Mutating a minibinder against a mycobacterial GTP cyclohydrolase 1 type 2 homolog

The target was a GTP cyclohydrolase 1 type 2 homolog from Mycobacterium, possibly a single domain of it: MSVRLADVIEVLDQAYPPRLAESWDSVGLVCGDPADVVDSVTVAVDATAAVVDEVPEGGLLLAHHPLLLRGVDTVAASTPKGALVHRLIRSGRSLFTAHTNADSASPGSPTRWRRRWV

The starting design was a 75-residue minibinder: GIRYVRIRLRKVYEVPLDDDDDDDDELEEAIARFARRLNDSKKSAAEVLLRIIRLLVRFFRENPIKLFIYVEIKQ

A model of the two together, with the target as the first chain:
């Protein structure tokens, strides 16, 4: 049994409900198939081309800032954002955004650092 | 440079299992180093990403299939 993208999404959505996002925001799964197996999660502030190139095949990129915030008329690979989406999809990679919903779900002081890991 | 944290998932039987506390300390130090670098330049984003990282790590360790988690930081 392997971890699937849908399993990760469910955890993220339960902790950071999409309904907490600002009305202008764009959060959640940007591209990728929830049925796919996920072998890694790369966490970054922005889904830049440089970061996307570092995401392993079959990996999930979790970005704080949305790639397609104002939407797009096209995802043709000849466009800068379309090229990123195509590179992710063709290699079984996915992109998820946790933005203002994540900000709202974690109000106040930062969670204290935990040293122990199981 | 490029800044990100990667959580890699491996089944325990696919890698040598080591109960050495140094592995746990190395992971915590990597997370702390990532936090300091983000916190210095993008404080609120760093705090959110750290909470997300801790959430996902907790989720993966509670997975019925035992997983070994690797964290790496790209600077």
């Amino acid at each position: 049994m392997s971890v699937r993208l849908a399993d990760v999404i469910e955890v993220l959505d339960q902790a950071y409900p999409p309904r907490l996002a600002e009305s202008w925001d764009s959060v959640g799964l940007v591209c990728g198939d929830p049925a796919d197996v996920v072998d890694s999660v790369t966490v970054a502030v922005d889904a830049t081309a440089a970061v996307v190139d570092e995401v392993p095949e079959g990996g999930l990129l979790l970005a704080h800032h949305p790639l397609l915030l104002r939407g797009v008329d096209t995802v043709a690979a000849s466009t800068p954002k379309g090229a990123l989406v195509h590179r992710l999809i063709r290699s079984g990679r996915s992109l998820f955004t946790a933005h203002t919903n994540a900000d709202s779900a974690s109000p106040g002081s930062p969670t204290r650092w935990r040293r122990r890991w199981v | 440079g490029i800044r990100y944290v990667r959580i890699r998932l491996r089944k325990v039987y696919e890698v040598p299992l080591d109960d050495d506390d140094d592995d746990d300390d190395e992971l915590e130090e990597a997370i702390a180093r990532f936090a300091r670098r983000l916190n210095d330049s993008k404080k609120s984003a760093a705090e959110v990403l750290l909470r997300i990282i801790r959430l996902l790590v907790r989720f993966f360790r509670e997975n019925p299939i035992k997983l070994f988690i690797y964290v790496e930081i790209k600077q």

All structures and effects on binding described here were computed, and none was measured.

The binder's first strand paired with a target strand, with Val5, Ile7 and Leu9 making backbone hydrogen bonds to target Val43, Val41 and Asp39. Alongside, binder Tyr4 and Arg6 hydrogen-bonded to target Glu54. The binder's second helix laid Val48, Leu49, Ile52, Leu55, Leu56, Phe59 and Phe60 across a largely nonpolar surface, and Lys42, just before that helix, formed a salt bridge with target Asp46. Each variant was made from, and compared with, the best design so far, called the parent.

L56I+F59M scored below the starting design. Binder Leu56 had rested against target Leu12, and Phe59 against target Asp7 and Val11. The variant could not be placed reliably, so a poorer fit of the reshaped side chains was only an inference.

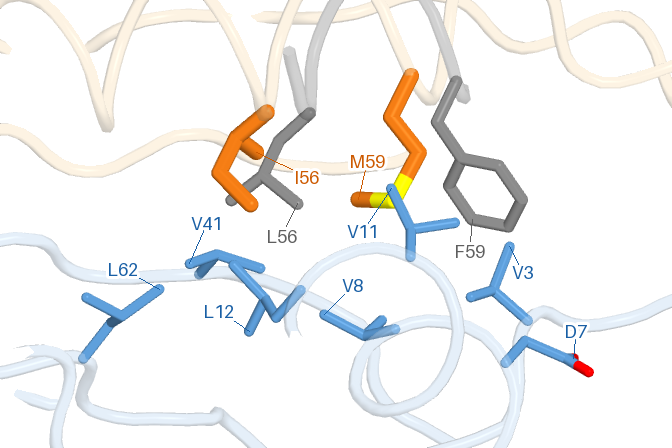
L56I+F59M near target Asp7, Val11 and Leu12, with old side chains gray, new ones orange and target residues blue. Throughout, dashed lines are the polar contacts of just the one model drawn; the text counts only contacts that most of the models share.

L49I was predicted to be harmless, though no improvement, and was not kept. Binder Leu49 had touched target Val43, Ala44 and Val45, whereas isoleucine reached only Val43. An aliphatic side chain of the same size apparently sufficed.

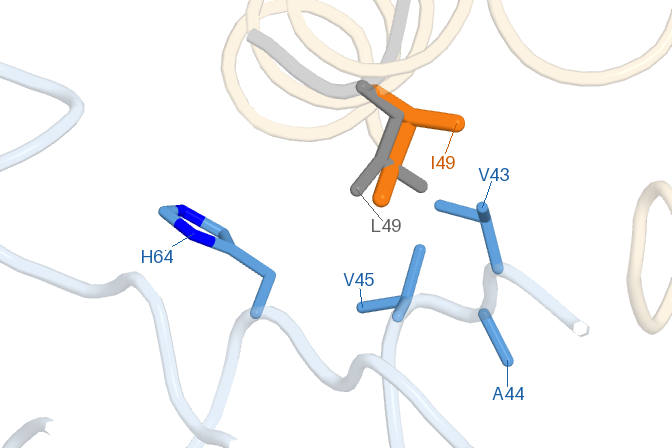
L49I beside target Val43, Ala44, Val45 and His64.

With I65F, predicted binding was stronger, and this variant became the parent. Ile65, in a binder loop, had made no lasting contact, but phenylalanine reached target Met1 and Trp117. Binder Pro64 also met that tryptophan, and Leu38 met target Val45. The larger ring probably extended the nonpolar interface.

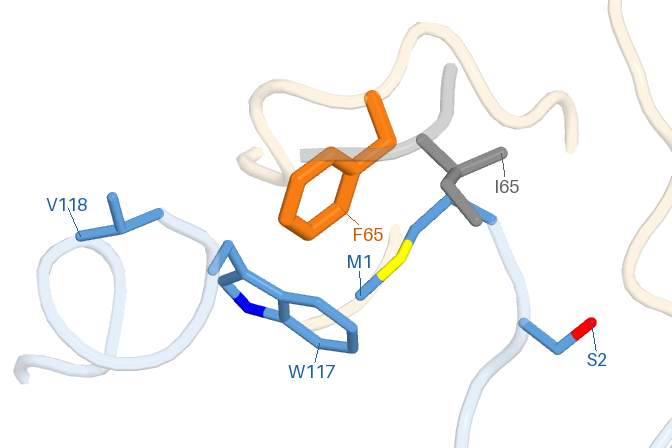
I65F with target Met1, Ser2, Trp117 and Val118.

R8L+L56G scored far below the parent. Binder Arg8 had only grazed target Asp39 and Ser40, while Leu56 in this parent lay loosely among target Val8, Leu12, Val41, Val43 and Leu62. No dependable pose emerged. Glycine may have left a cavity and destabilized the helix, although its effect was not isolated.

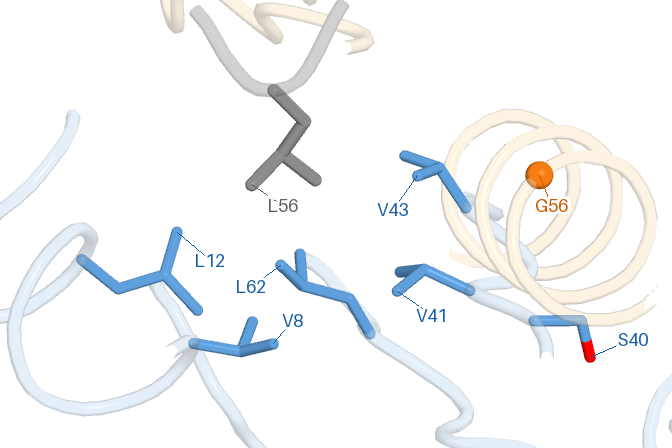
L56G, laid onto the parent's pose, among target Val8, Leu12, Val41, Val43 and Leu62.

The predicted effect of I2V+I53F was negative. The shorter binder Val2 kept target Ala50 and Val51 but lost Glu54. Binder Phe53 only brushed target Val43, where isoleucine had packed, suggesting that the ring fitted poorly. A new contact between binder Leu49 and target His64 did not compensate.

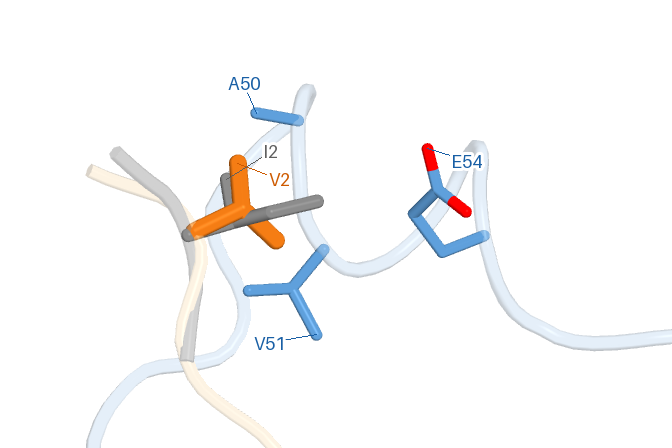
I2V beside target Ala50, Val51 and Glu54.

Y4F+R8Y+E62L+L67Q gave much weaker predicted binding, and its placement was uncertain. Binder Arg8, Glu62 and Leu67 had had little or no contact with the target. Tyr4 had hydrogen-bonded to target Glu54, so losing its hydroxyl was one plausible cause.

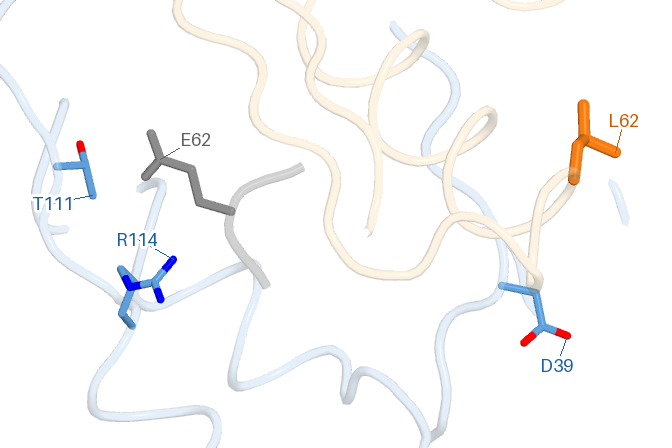
E62L, laid onto the parent's pose, with target Asp39, Thr111 and Arg114.

R6K+R51N+L55A+L56R was predicted to be very harmful. Binder Arg6 had hydrogen-bonded to target Thr42 and the Glu54 backbone, Arg51 had bonded to the backbone of target Ala102, and Leu55 had covered target Val11, Ala15 and Tyr16. The new contacts could not be resolved, but trimming one leucine and putting a charge in place of the other probably spoiled the helix's nonpolar face.

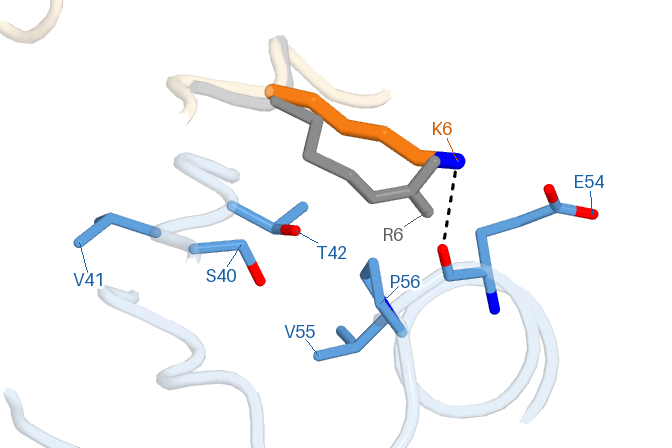
R6K near target Ser40, Thr42, Glu54 and Pro56.

R6T+P64G scored below the parent. Binder Thr6 kept the hydrogen bond to target Thr42 and the contact with Pro56, but no longer reached Ser40 or Glu54. Target Trp117 lost contact with binder positions 64 and 65, perhaps because glycine loosened the loop.

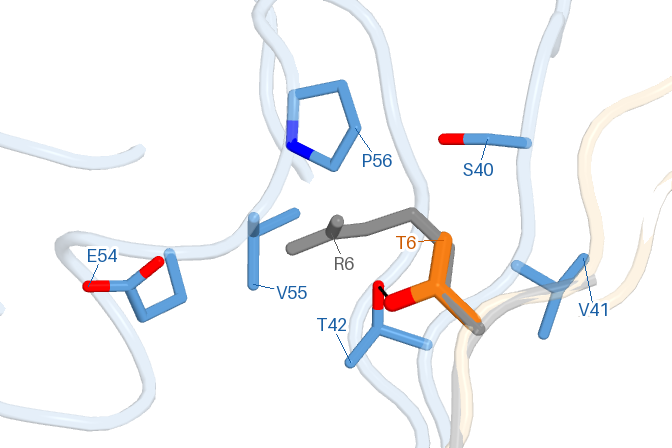
R6T with target Ser40, Thr42, Glu54 and Pro56.

For Y4L+K42E+R51M+F65A, the predicted effect was strongly negative. Binder Leu4 and Glu42 held no steady contacts, giving up the hydrogen bond to target Glu54 and the salt bridge to target Asp46, which glutamate might repel. Binder Met51 lay against target Tyr16 and Ser106, and Ala65 against target Val3. The pose shifted, with binder Phe68 and Tyr70 now pairing with the target strand and Ile2 losing its contacts.

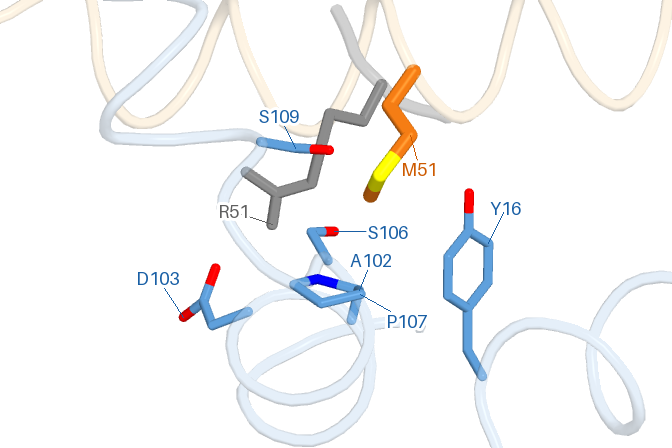
R51M near target Tyr16, Ala102, Ser106 and Pro107.

R6T+V48A weakened predicted binding. Binder Thr6 again kept target Thr42 and Pro56. Binder Val48 had fitted among target His64, Ala102 and Asp103, but alanine touched only Ala102, possibly underfilling the site. The binder also shifted and lost its hold on target Trp117.

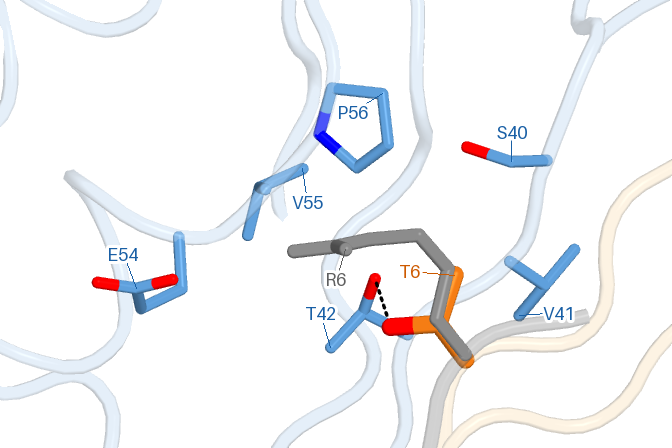
R6T beside target Thr42, Glu54 and Pro56.

Y4W+V48E scored far below the parent. Binder Trp4 preserved tyrosine's contacts with target Thr42 and Glu54, including the hydrogen bond. Binder Glu48, however, brought a negative charge close to target Asp103, making repulsion the likelier explanation.

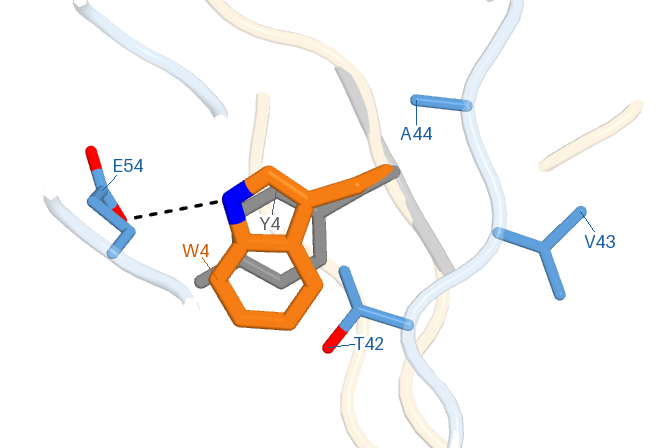
Y4W with target Thr42, Val43, Ala44 and Glu54.

V48H alone was predicted to be very harmful. Binder His48 gained a hydrogen bond to the backbone of target Ala98 but lost Asp103, and binder Pro64 and Phe65 left target Trp117. The site seemed to suit compact, nonpolar valine better than a larger polar ring, even one making a hydrogen bond.

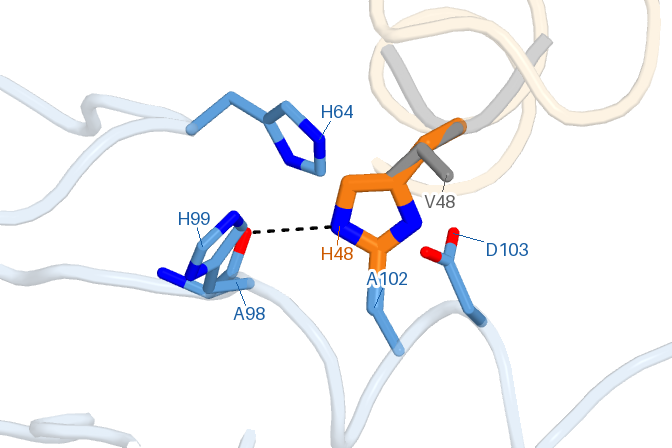
V48H among target His64, Ala98, Ala102 and Asp103.

Predicted binding was much weaker with A45R+L55I+F59N+P64A. In a shifted pose, binder Arg45 traded target His64 for a salt bridge with Asp46. Binder Ile55 lost target Val11, Asn59 touched target Ala15 instead of Val11, Trp113 and Trp117, and binder Ala64 made no lasting contact. The lost nonpolar packing probably outweighed the new charge pair.

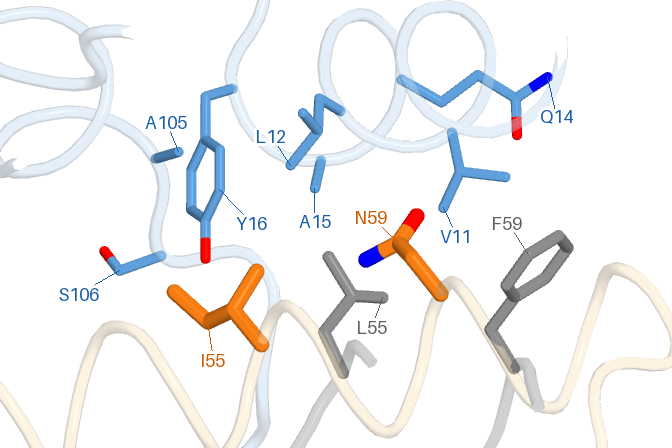
L55I+F59N near target Val11, Ala15 and Tyr16.

L38A+K42R+V48P+I52F had a strongly negative predicted effect, and no reliable pose was found. Binder Leu38 and Lys42 had touched target Val45, and Ile52 had sat against target Tyr16 and Leu62. Proline at position 48 could have distorted the binder helix, and phenylalanine could have crowded its site.

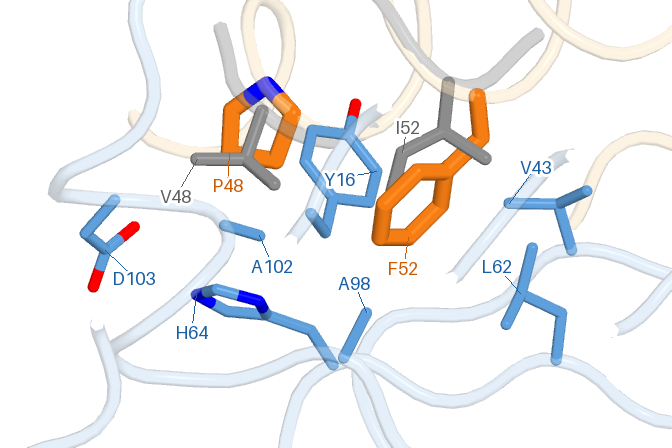
V48P+I52F with target Tyr16, Leu62, His64, Ala102 and Asp103.

R3I+R6T+K42H+K74R scored above the parent, and all its mutations were carried forward. Arg74, on the binder's second strand, formed a salt bridge with target Glu54 where lysine had made no steady contact. Binder His42 kept target Val45 without the Asp46 salt bridge, Ile3 only skimmed the target strand, and Thr6 still bonded to target Thr42. Binder Phe65 lost target Trp117. The new salt bridge may have helped, but no single mutation could be credited, and R6T had also appeared in losing variants.

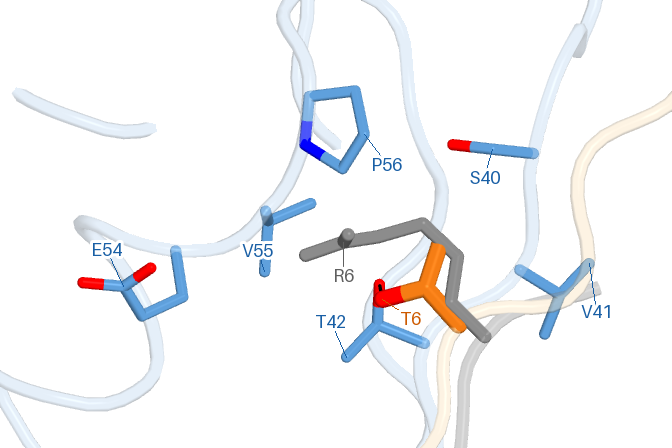
R6T alongside target Ser40, Thr42, Glu54 and Pro56.

V5G+F34Y+L55F+F59H scored far below the new parent and could not be positioned with confidence. Binder Val5 had paired with target Val43, which Phe34 lightly touched, while binder Leu55 and Phe59 had covered target Val11. Glycine may have loosened the strand, and the helix mutations may have disturbed the nonpolar fit.

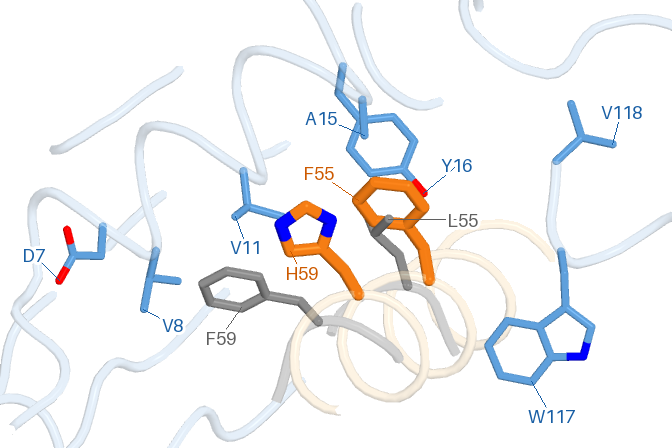
L55F+F59H near target Asp7, Val11, Ala15 and Tyr16.

S44E+I53V was predicted to be helpful and became the parent. Binder position 44 had no stable target contact before or after, and Val53 met target Val43 as isoleucine had. Elsewhere, binder Phe34, Phe60 and Phe68 gained target Val43, Val3 and Met1, respectively, while the Arg74 salt bridge disappeared. The smaller valine may have let its neighbors settle closer, but contacts at the mutated positions did not explain the gain.

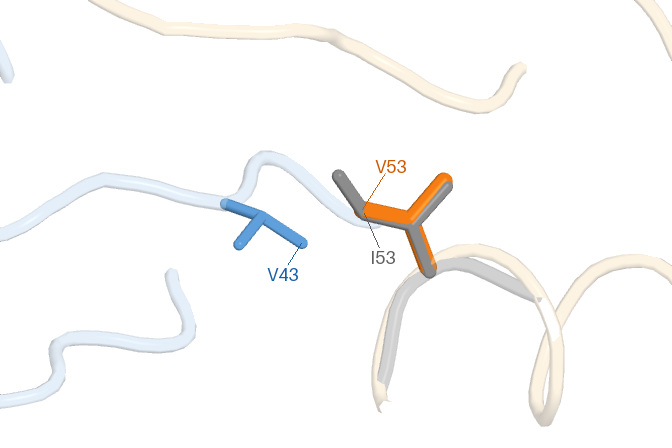
I53V beside target Val43.

L56M weakened predicted binding and was not kept. Binder Met56 retained target Leu12 and Val41 and added Tyr16 and Val43. However, the pose shifted, and binder Leu9, Phe34 and His42 lost target Val3, Val43 and Val45, respectively. The longer side chain seemed to gain local contact at the expense of the wider fit.

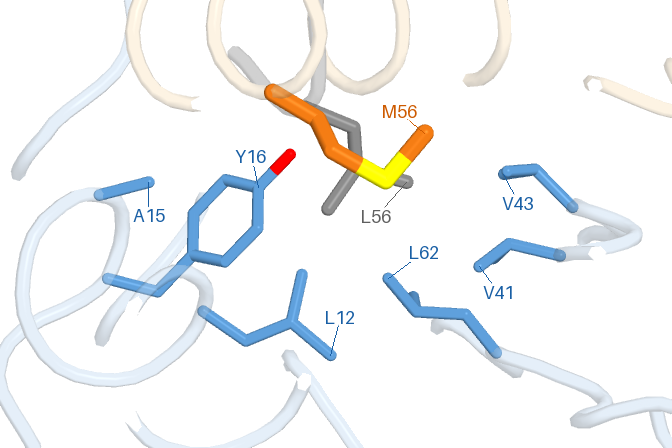
L56M, with the old binder laid onto the new pose, among target Leu12, Tyr16, Val41 and Val43.

The best design carried R3I+R6T+K42H+S44E+I53V+I65F+K74R, scored far above the start and had a confidently predicted interface: GIIYVTIRLRKVYEVPLDDDDDDDDELEEAIARFARRLNDSHKEAAEVLLRIVRLLVRFFRENPFKLFIYVEIRQ

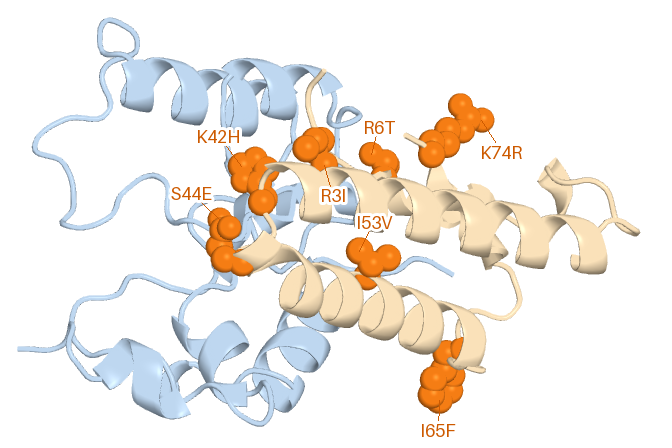
The final complex, with the target pale blue, the binder pale orange and side chains that differ from the start as orange spheres.

Overall, the predictions favored a binder that paired its strand, through positions 5, 7 and 9, with target Val43, Val41 and Asp39. Beside that pairing, the best designs kept Ile2 against target Ala50 and Val51, Tyr4 bonded to target Glu54, and a hydrogen-bonding side chain at position 6 for target Thr42. On the binder helix, the predictions favored valine at 48, leucine or isoleucine at 49, a small aliphatic residue at 53 and leucine at 56, with nonpolar Ile52, Leu55, Phe59 and Phe60 retained. Phenylalanine at binder position 65 was favored too, although its contact with target Trp117 did not persist.

The predictions disfavored histidine at binder position 48 and methionine at 56. They also disfavored combinations that put a negative charge beside target Asp103, glycine or proline in the contacting strand or helix, or polar residues on the helix's nonpolar face. An added hydrogen bond or salt bridge did not strengthen predicted binding when the surrounding fit was disrupted.